Tuning a nanobody against a DNA repair methyltransferase

The starting design is a 117-residue nanobody resting against helices and nearby loops of an actinomycete methylated-DNA--protein-cysteine methyltransferase. Every structure and outcome here is computed, not measured in an experiment.

Target: MTAERVIDSPLGRLLLTATDRGVSAVSFEADLDVPRDADRSSPQRDCAPSSGQHPSAAHHLERAEAELAEFFAGERRGFTVPLAPPATTELRRAVHNHLAQIPYGTTRTYTQVADSVGRPRATRAIGSACGSNPLPILVPCHRVLRADGSLGGYRGGLEAKRMLLDLESGR

Starting binder: QVQLQESGGGLVQPGGSLRLSCAASGSISGKYLMGWYRQAPGKQREPVAISFTRGSTWYAEPVKGRFTISRDNAQNKVYLQMNSLKPEDTAVYYCWLFLLGPAKSSWGQGTQVTVSS

This is the structural model for those sequences.
């Protein structure tokens, strides 16, 4: 059983999905399969919770909502909510586990991530694995950069990645 | 419900200055952020400046050094001092308030800023 919750953020609306084991996905507004308004001045539309939401899943969403709000306020550096991402390949799991260990306010290069997961010649595959992260922000794929310091890609768009990096640097 | 009322927009020449202000009223409890977003014609709304709960600030790269956000917590107001304005700053500017508890945004109606010679 899953539950969903839409929250506001400085990055726009985020869709949070959880199971009874933990938060399973974070989706950016651009990833949502809904028509976009050209003007975002209107009040945010709330999505009704799916019927049959599990009480533990709803509790995980409440924790994630509070922790994300604190994170965007600059009052939280790490997350404690349980995470339950969907099954994935061994390589992607290793990359996502490594991403989770990158400290707040620091960065790694794609080459450094590749080295850390034992795949030093697979930088393109590391980039793909970073882009497949189901839990952006909670698992900090925004902390991975190209060797020259440029951003590379990001599921939420490069403006979101730059805001997250700036937030963490305290600038 | 939080209500946001903006003022201070207008027409200004390149190099000029404007000061936007926004007053928040209504059900404001707990911690919150305030800030400014803008939307230029044909573009998506983008953040401009954010005032965080501990007094730190964030600025979008194109406005750094030219814009200054400030906050009057006693009156629940936020200001945006915009100096050295460029035609690229032309947009509707929106006041934004983010309540941490419910993780909910509130938006002002927007105020037009036009920078042209």
């Amino acid at each position: 059983m899953t539950a969903e919750r839409v929250i506001d953020s400085p990055l726009g609306r985020l869709l949070l999905t959880a199971t009874d084991r933990g938060v399973s996905a974070v989706s950016f507004e651009a990833d949502l399969d809904v028509p976009r308004d050209a003007d975002r001045s209107s009040p945010q539309r709330d999505c009704a919770p799916s019927s049959g939401q599990h009480p533990s899943a709803a509790h995980h969403l409440e924790r994630a909502e509070a922790e994300l709000a604190e994170f965007f306020a600059g009052e939280r550096r790490g997350f404690t909510v349980p995470l339950a991402p969907p099954a994935t390949t061994e390589l992607r799991r290793a990359v996502h586990n490594h991403l989770a260990q990158i400290p707040y306010g620091t960065t790694r290069t794609y080459t450094q991530v590749a080295d850390s997961v034992g795949r030093p010649r697979a930088t393109r595959a590391i980039g793909s694995a970073c882009g497949s992260n189901p839990l952006p922000i909670l698992v900090p794929c925004h902390r991975v950069l190209r060797a020259d310091g440029s951003l590379g890609g990001y599921r939420g768009g490069l403006e979101a990645k730059r805001m997250l990096l700036d937030l963490e640097s305290g600038r | 419900q939080v209500q946001l009322q903006e003022s201070g927009g207008g027409l200004v020449q390149p190099g000029g200055s404007l000061r936007l202000s926004c007053a928040a009223s209504g059900s404001i409890s707990g911690k919150y952020l305030m800030g400014w977003y803008r939307q230029a014609p044909g573009k998506q709304r983008e953040p401009v400046a954010i005032s965080f709960t501990r007094g730190s600030t964030w600025y979008a790269e194109p406005v750094k050094g030219r814009f200054t956000i400030s906050r009057d917590n006693a009156q629940n107001k936020v200001y945006l001092q915009m100096n050295s304005l460029k035609p690229e700053d032309t947009a509707v500017y929106y006041c934004w308030l983010f309540l941490l508890g419910p993780a909910k945004s509130s938006w002002g109606q927007g105020t037009q800023v036009t920078v042209s010679s």

Numbering runs sequentially along each chain, with no antibody scheme. The binder's CDR3 lies across the target's D8, S9, P10, E65, A69 and A73. Its CDR2 reaches over to the target's M163, D166 and L167, while CDR1 and the framework add salt bridges. Each mutant is built on the best design so far, the incumbent, and compared with it.

Suppose I50D and A103V enter the binder together. I50, in CDR2, packs against the target's P10 and M163, and A103, in CDR3, against its E65. What happens to binding? Prediction: it weakens sharply. No reliable binding pose emerges. Burying a charge against proline and methionine is probably costly, though the bulkier valine may share the blame.

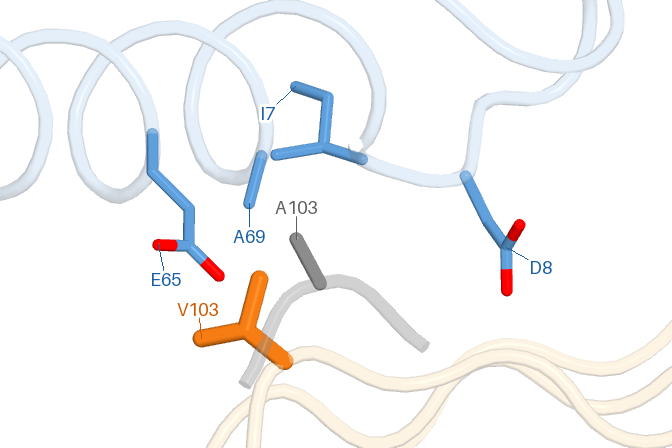
A103V laid onto the earlier pose near target D8, E65 and A69, with the old side chain gray, the new one orange and target residues blue. Dashes in these pictures mark polar contacts in a single prediction; the description keeps to bonds found in a majority of the models.

Binder A103 touches the target's E65, and nearby S105 sits against its D8, making a backbone hydrogen bond. How does the A103G, S105G mutant stack up against the incumbent? Prediction: far behind it. The model cannot place it with confidence. Glycines remove side-chain contact and add flexibility, so the pair may loosen CDR3.

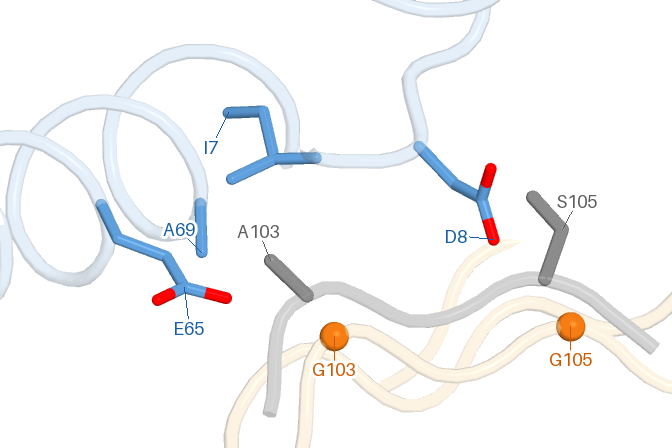
A103G and S105G with target I7, D8, E65 and A69.

CDR3's K104 only grazes the target's D8. How would binding shift with K104S? Prediction: it would likely weaken. The pose becomes uncertain, which so faint a contact hardly explains. Lysine may offer longer-range attraction to this acidic patch.

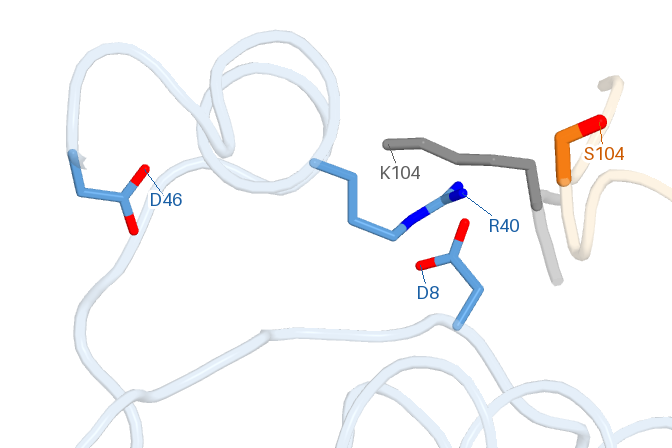
K104S with target D8, R40 and D46.

CDR3's L100 presses on the target's A69 and A73. Is binding impaired by L100A? Prediction: not at all; it is greatly enhanced. The alanine just brushes those residues. Elsewhere, binder S56 gains a hydrogen bond to the target's D166 backbone and binder W58 meets its R162, while binder K31 loses a salt bridge to its E75. Leucine may have been propping the surfaces apart. This mutant becomes the incumbent.

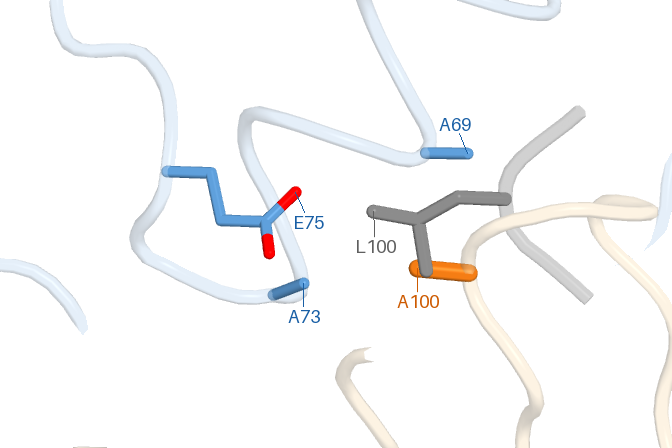
L100A with target A69, A73 and E75.

CDR1's L33 now rests on the target's P10. CDR2's R54 lies against the target's G74, G170 and R171, hydrogen bonding to the backbones of G74 and R171, close to the like-charged R77. Suppose L33K and R54L are introduced. What becomes of binding? Prediction: it probably falls steeply. No convincing pose remains. Lysine brings charge to a nonpolar contact and leucine cannot make arginine's side-chain hydrogen bonds, so either could be responsible.

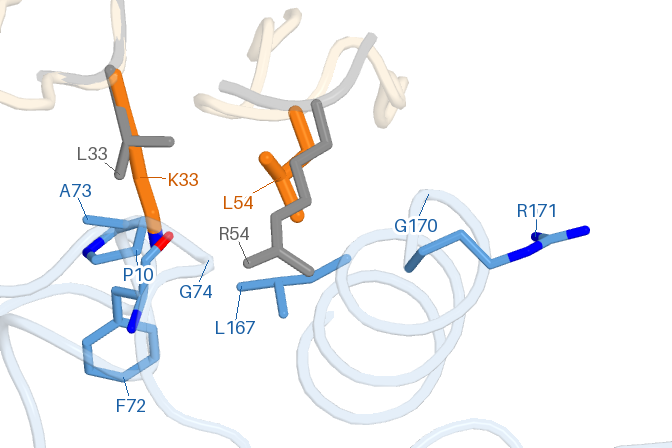
L33K and R54L laid onto the earlier pose near target P10, G74, G170 and R171.

P102, in CDR3, makes only glancing contact with the target's E65. How does P102M compare with the incumbent on binding? Prediction: behind it. Methionine touches E65 just as lightly. Binder E61 gains a backbone hydrogen bond to the target's E159, but the binder loses L33's contact with P10, S56's with D166 and W58's with R162. Proline's rigidity may help hold the loop in position.

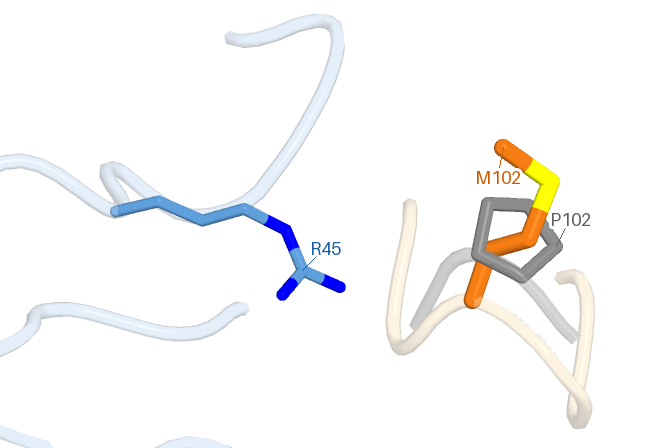
P102M with target R45.

CDR1's K31 lies against the target's E75. How would binding shift if the binder took on K31N? Prediction: it would probably stay about the same. Asparagine keeps the contact and adds a hydrogen bond to E75, so a positive charge seems unnecessary here. The incumbent keeps its lysine.

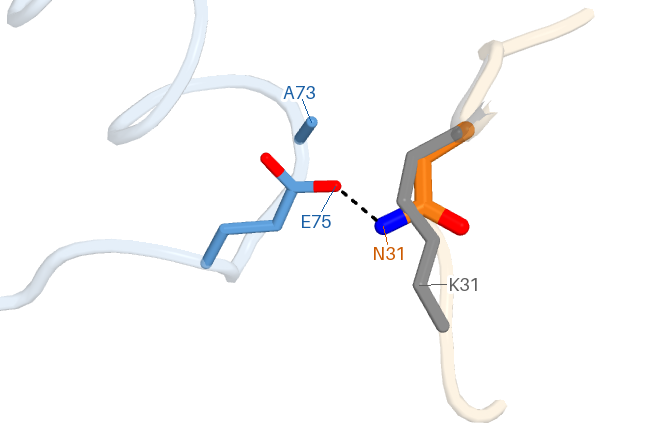
K31N with target A73 and E75.

CDR2's T53 touches the target's A73 and hydrogen bonds to its backbone, while neighboring R54 bonds to the backbones of the target's G74 and R171. Does the pair T53D, R54D impair binding? Prediction: yes, severely. The model finds no trustworthy pose. Aspartates cannot donate side-chain hydrogen bonds to backbone carbonyls, and the target's E75 may repel them. Their separate effects are unknown.

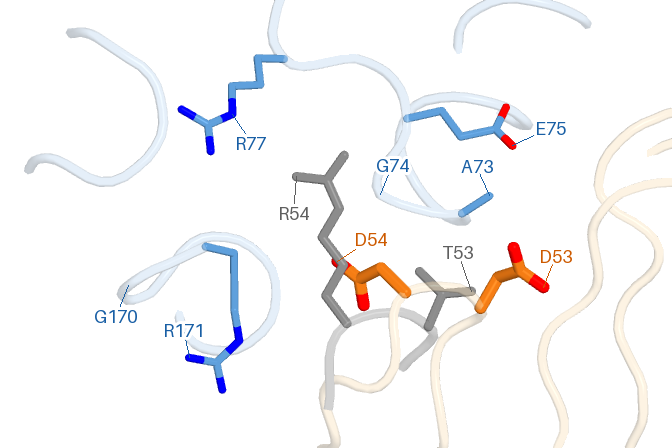
T53D and R54D with target A73, G74, E75, R77 and R171.

Suppose CDR2 takes T53P and S56N. T53 hydrogen bonds to the target's A73 backbone, and S56 to its D166 backbone. What happens to binding? Prediction: it likely improves. Proline gives up the hydrogen bond but still packs on A73. Asparagine bonds to the backbones of both D166 and L167 and touches G170. Binder A100 settles onto the target's A69, while binder W58 leaves its R162. A stiffer loop and a longer polar reach could both help, but neither is tested alone. The pair carries forward.

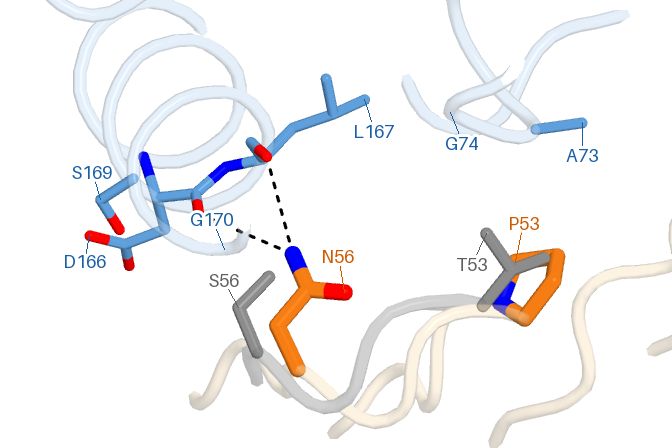
T53P and S56N with target A73, D166, L167 and G170.

CDR3's F98 covers the target's D8 and A69. How does F98D measure up to the incumbent? Prediction: far behind on binding. There is no dependable pose. The swap removes a broad aromatic surface and probably puts a negative charge beside D8.

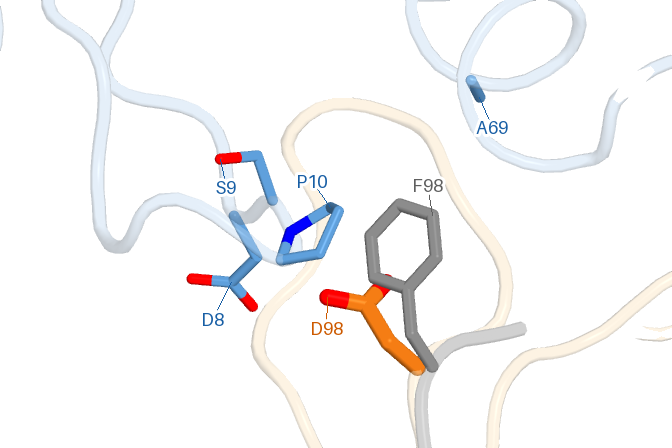
F98D laid onto the earlier pose near target D8, S9, P10 and A69.

Binder S105 packs against the target's D8 and makes a backbone hydrogen bond to it. Which way would S105K move binding? Prediction: it would likely weaken. Lysine keeps both interactions and adds a hydrogen bond to the target's S9 backbone. Binder R54 also bonds to target Y104, and binder F98 reaches target P10. These gains do not explain the decline.

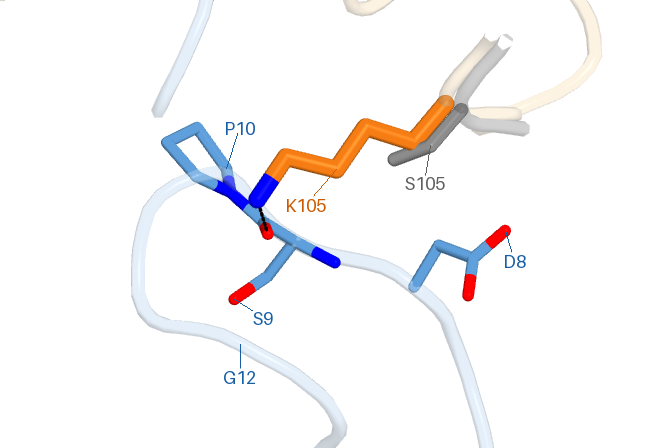
S105K with target D8, S9, P10 and G12.

Binder N56 hydrogen bonds to the backbones of the target's D166 and L167 and touches its G170. Is binding impaired by N56Y? Prediction: yes, heavily. Tyrosine merely leans on D166. Binder S105 gains a hydrogen bond to target D8, but binder I50 and W58 lose the target's M163 and D166, respectively. The ring seems too large for a helix end that serine and asparagine can both bond to.

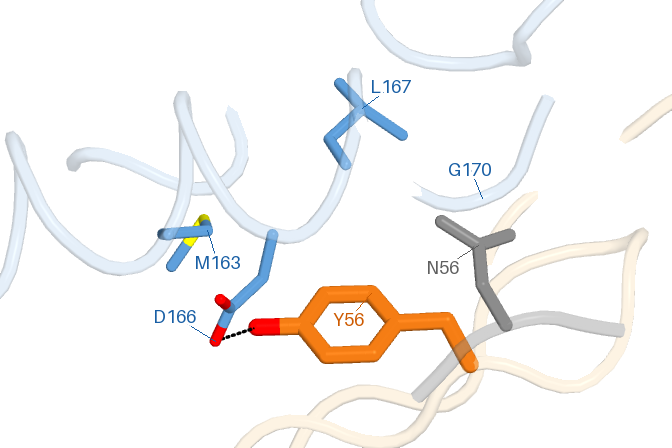
N56Y with target M163, D166, L167 and G170.

Suppose binder A103, which touches the target's E65, undergoes A103Q. What does binding do? Prediction: it probably weakens. Glutamine reaches both E65 and A69, but binder F98 and A100 lose A69, and A100 takes up the target's A73 as binder L33 leaves it. The longer side chain appears to displace its neighbors.

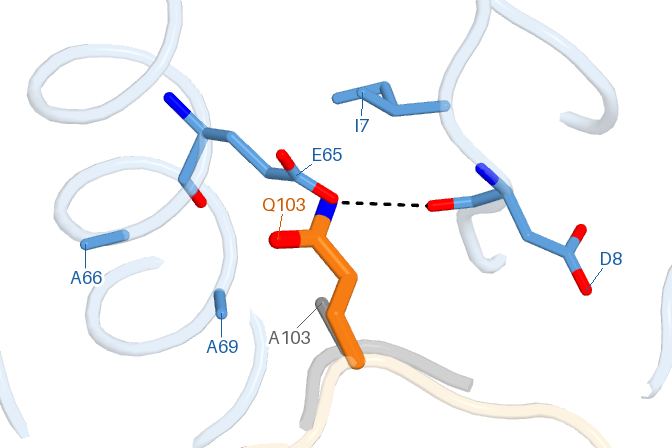
A103Q with target D8, E65, A66 and A69.

Binder L33 nestles against the target's P10 and A73. How does L33F stack up against the incumbent? Prediction: far behind it. The ring contacts the target's P10, F72 and L167, and binder F52, F98 and A100 gain contacts too. However, binder P53 comes off A73, R54 stops packing on G74, and N56 loses its bond to L167. The extra bulk may lever CDR2 out of place.

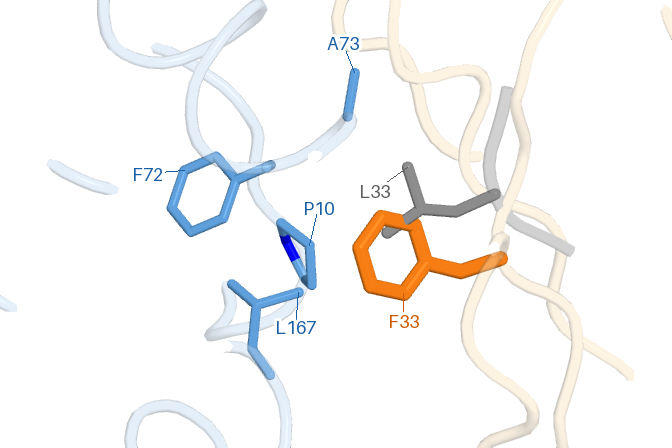
L33F with target P10, F72, A73 and L167.

CDR2's W58 lies along the target's E159, M163 and D166. How would binding shift with W58F? Prediction: it would probably strengthen. Phenylalanine keeps E159 and M163 and trades D166 for R162, while the binder's framework P47 gains contact with M163. A smaller ring that is still flat seems to fit this helix more closely. This mutant takes over as incumbent.

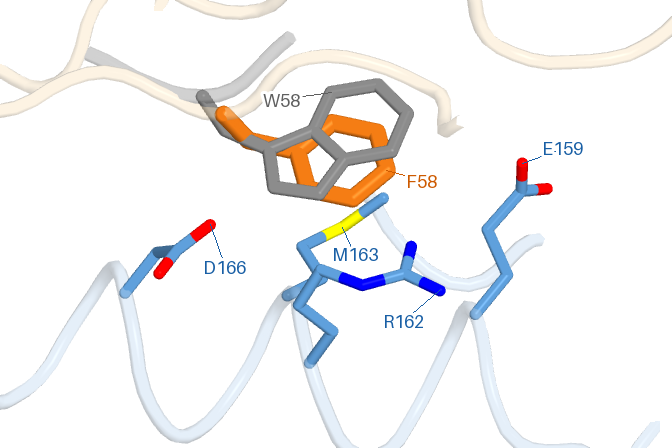
W58F with target E159, R162, M163 and D166.

Binder R54 hydrogen bonds to the target's G74 backbone, near its R77. Does R54K impair binding? Prediction: no, it is roughly preserved. Lysine keeps the hydrogen bond and packs against G74, suggesting that either long, positive donor will serve. The incumbent is unchanged.

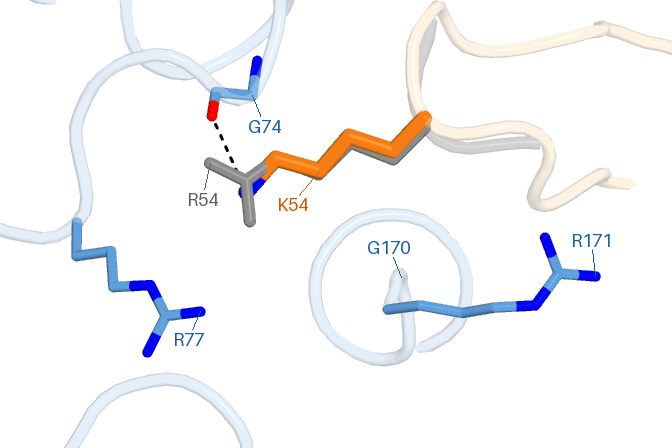
R54K with target G74, R77, G170 and R171.

Binder F58 rests on the target's E159, R162 and M163, and binder S105 on its D8. Suppose F58L and S105N are combined. What happens to binding? Prediction: it weakens greatly. Leucine touches only D166, and binder N56 loses its bonds to the target's D166 and L167. N105 holds D8 and adds a bond to the S9 backbone, as lysine did without benefit. Losing the ring may unseat CDR2, though the two effects cannot be separated.

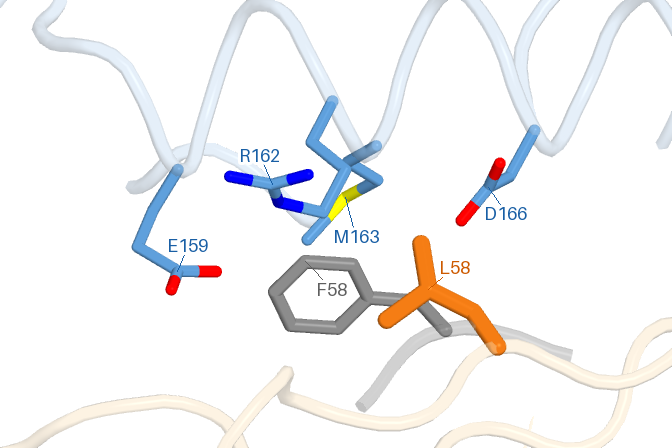
F58L with target E159, R162, M163 and D166.

The best design carries T53P, S56N, W58F and L100A. It has a confidently modelled interface and is predicted to bind far better than the start.

Final binder: QVQLQESGGGLVQPGGSLRLSCAASGSISGKYLMGWYRQAPGKQREPVAISFPRGNTFYAEPVKGRFTISRDNAQNKVYLQMNSLKPEDTAVYYCWLFLAGPAKSSWGQGTQVTVSS

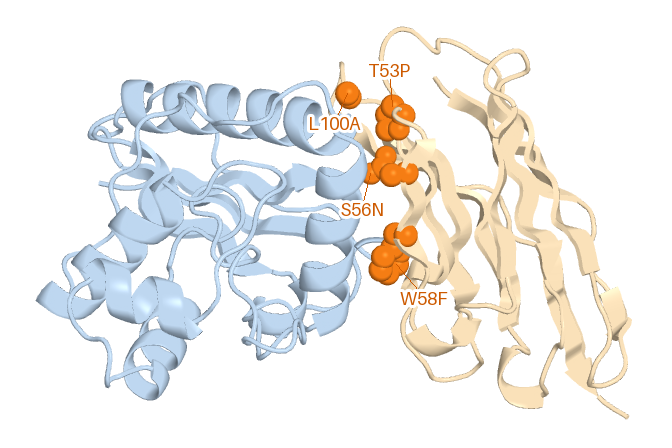
The final complex, target pale blue and binder pale orange, with side chains that differ from the start as orange spheres.

The predictions favor a binder that sits close to this target. Over the target's D8 to P10, E65, A69 and A73, they favor aromatic F98, medium-sized nonpolar L33, alanines at 100 and 103, and keeping P102, K104 and S105. Along the target's E159 to G170, they favor phenylalanine at binder position 58 and a compact hydrogen bond donor at 56, with N56 best paired with P53. Nonpolar I50 and F52 cover the target's M163 and L167. Arginine or lysine at binder position 54 serves the target's G74 backbone, and position 31 accepts lysine or asparagine.

The changes that fare poorly in the predictions are charges on nonpolar contacts, paired aspartates in CDR2, paired glycines in CDR3, and extra bulk at binder positions 33, 56, 100 and 103. A new contact is worth checking against what it displaces.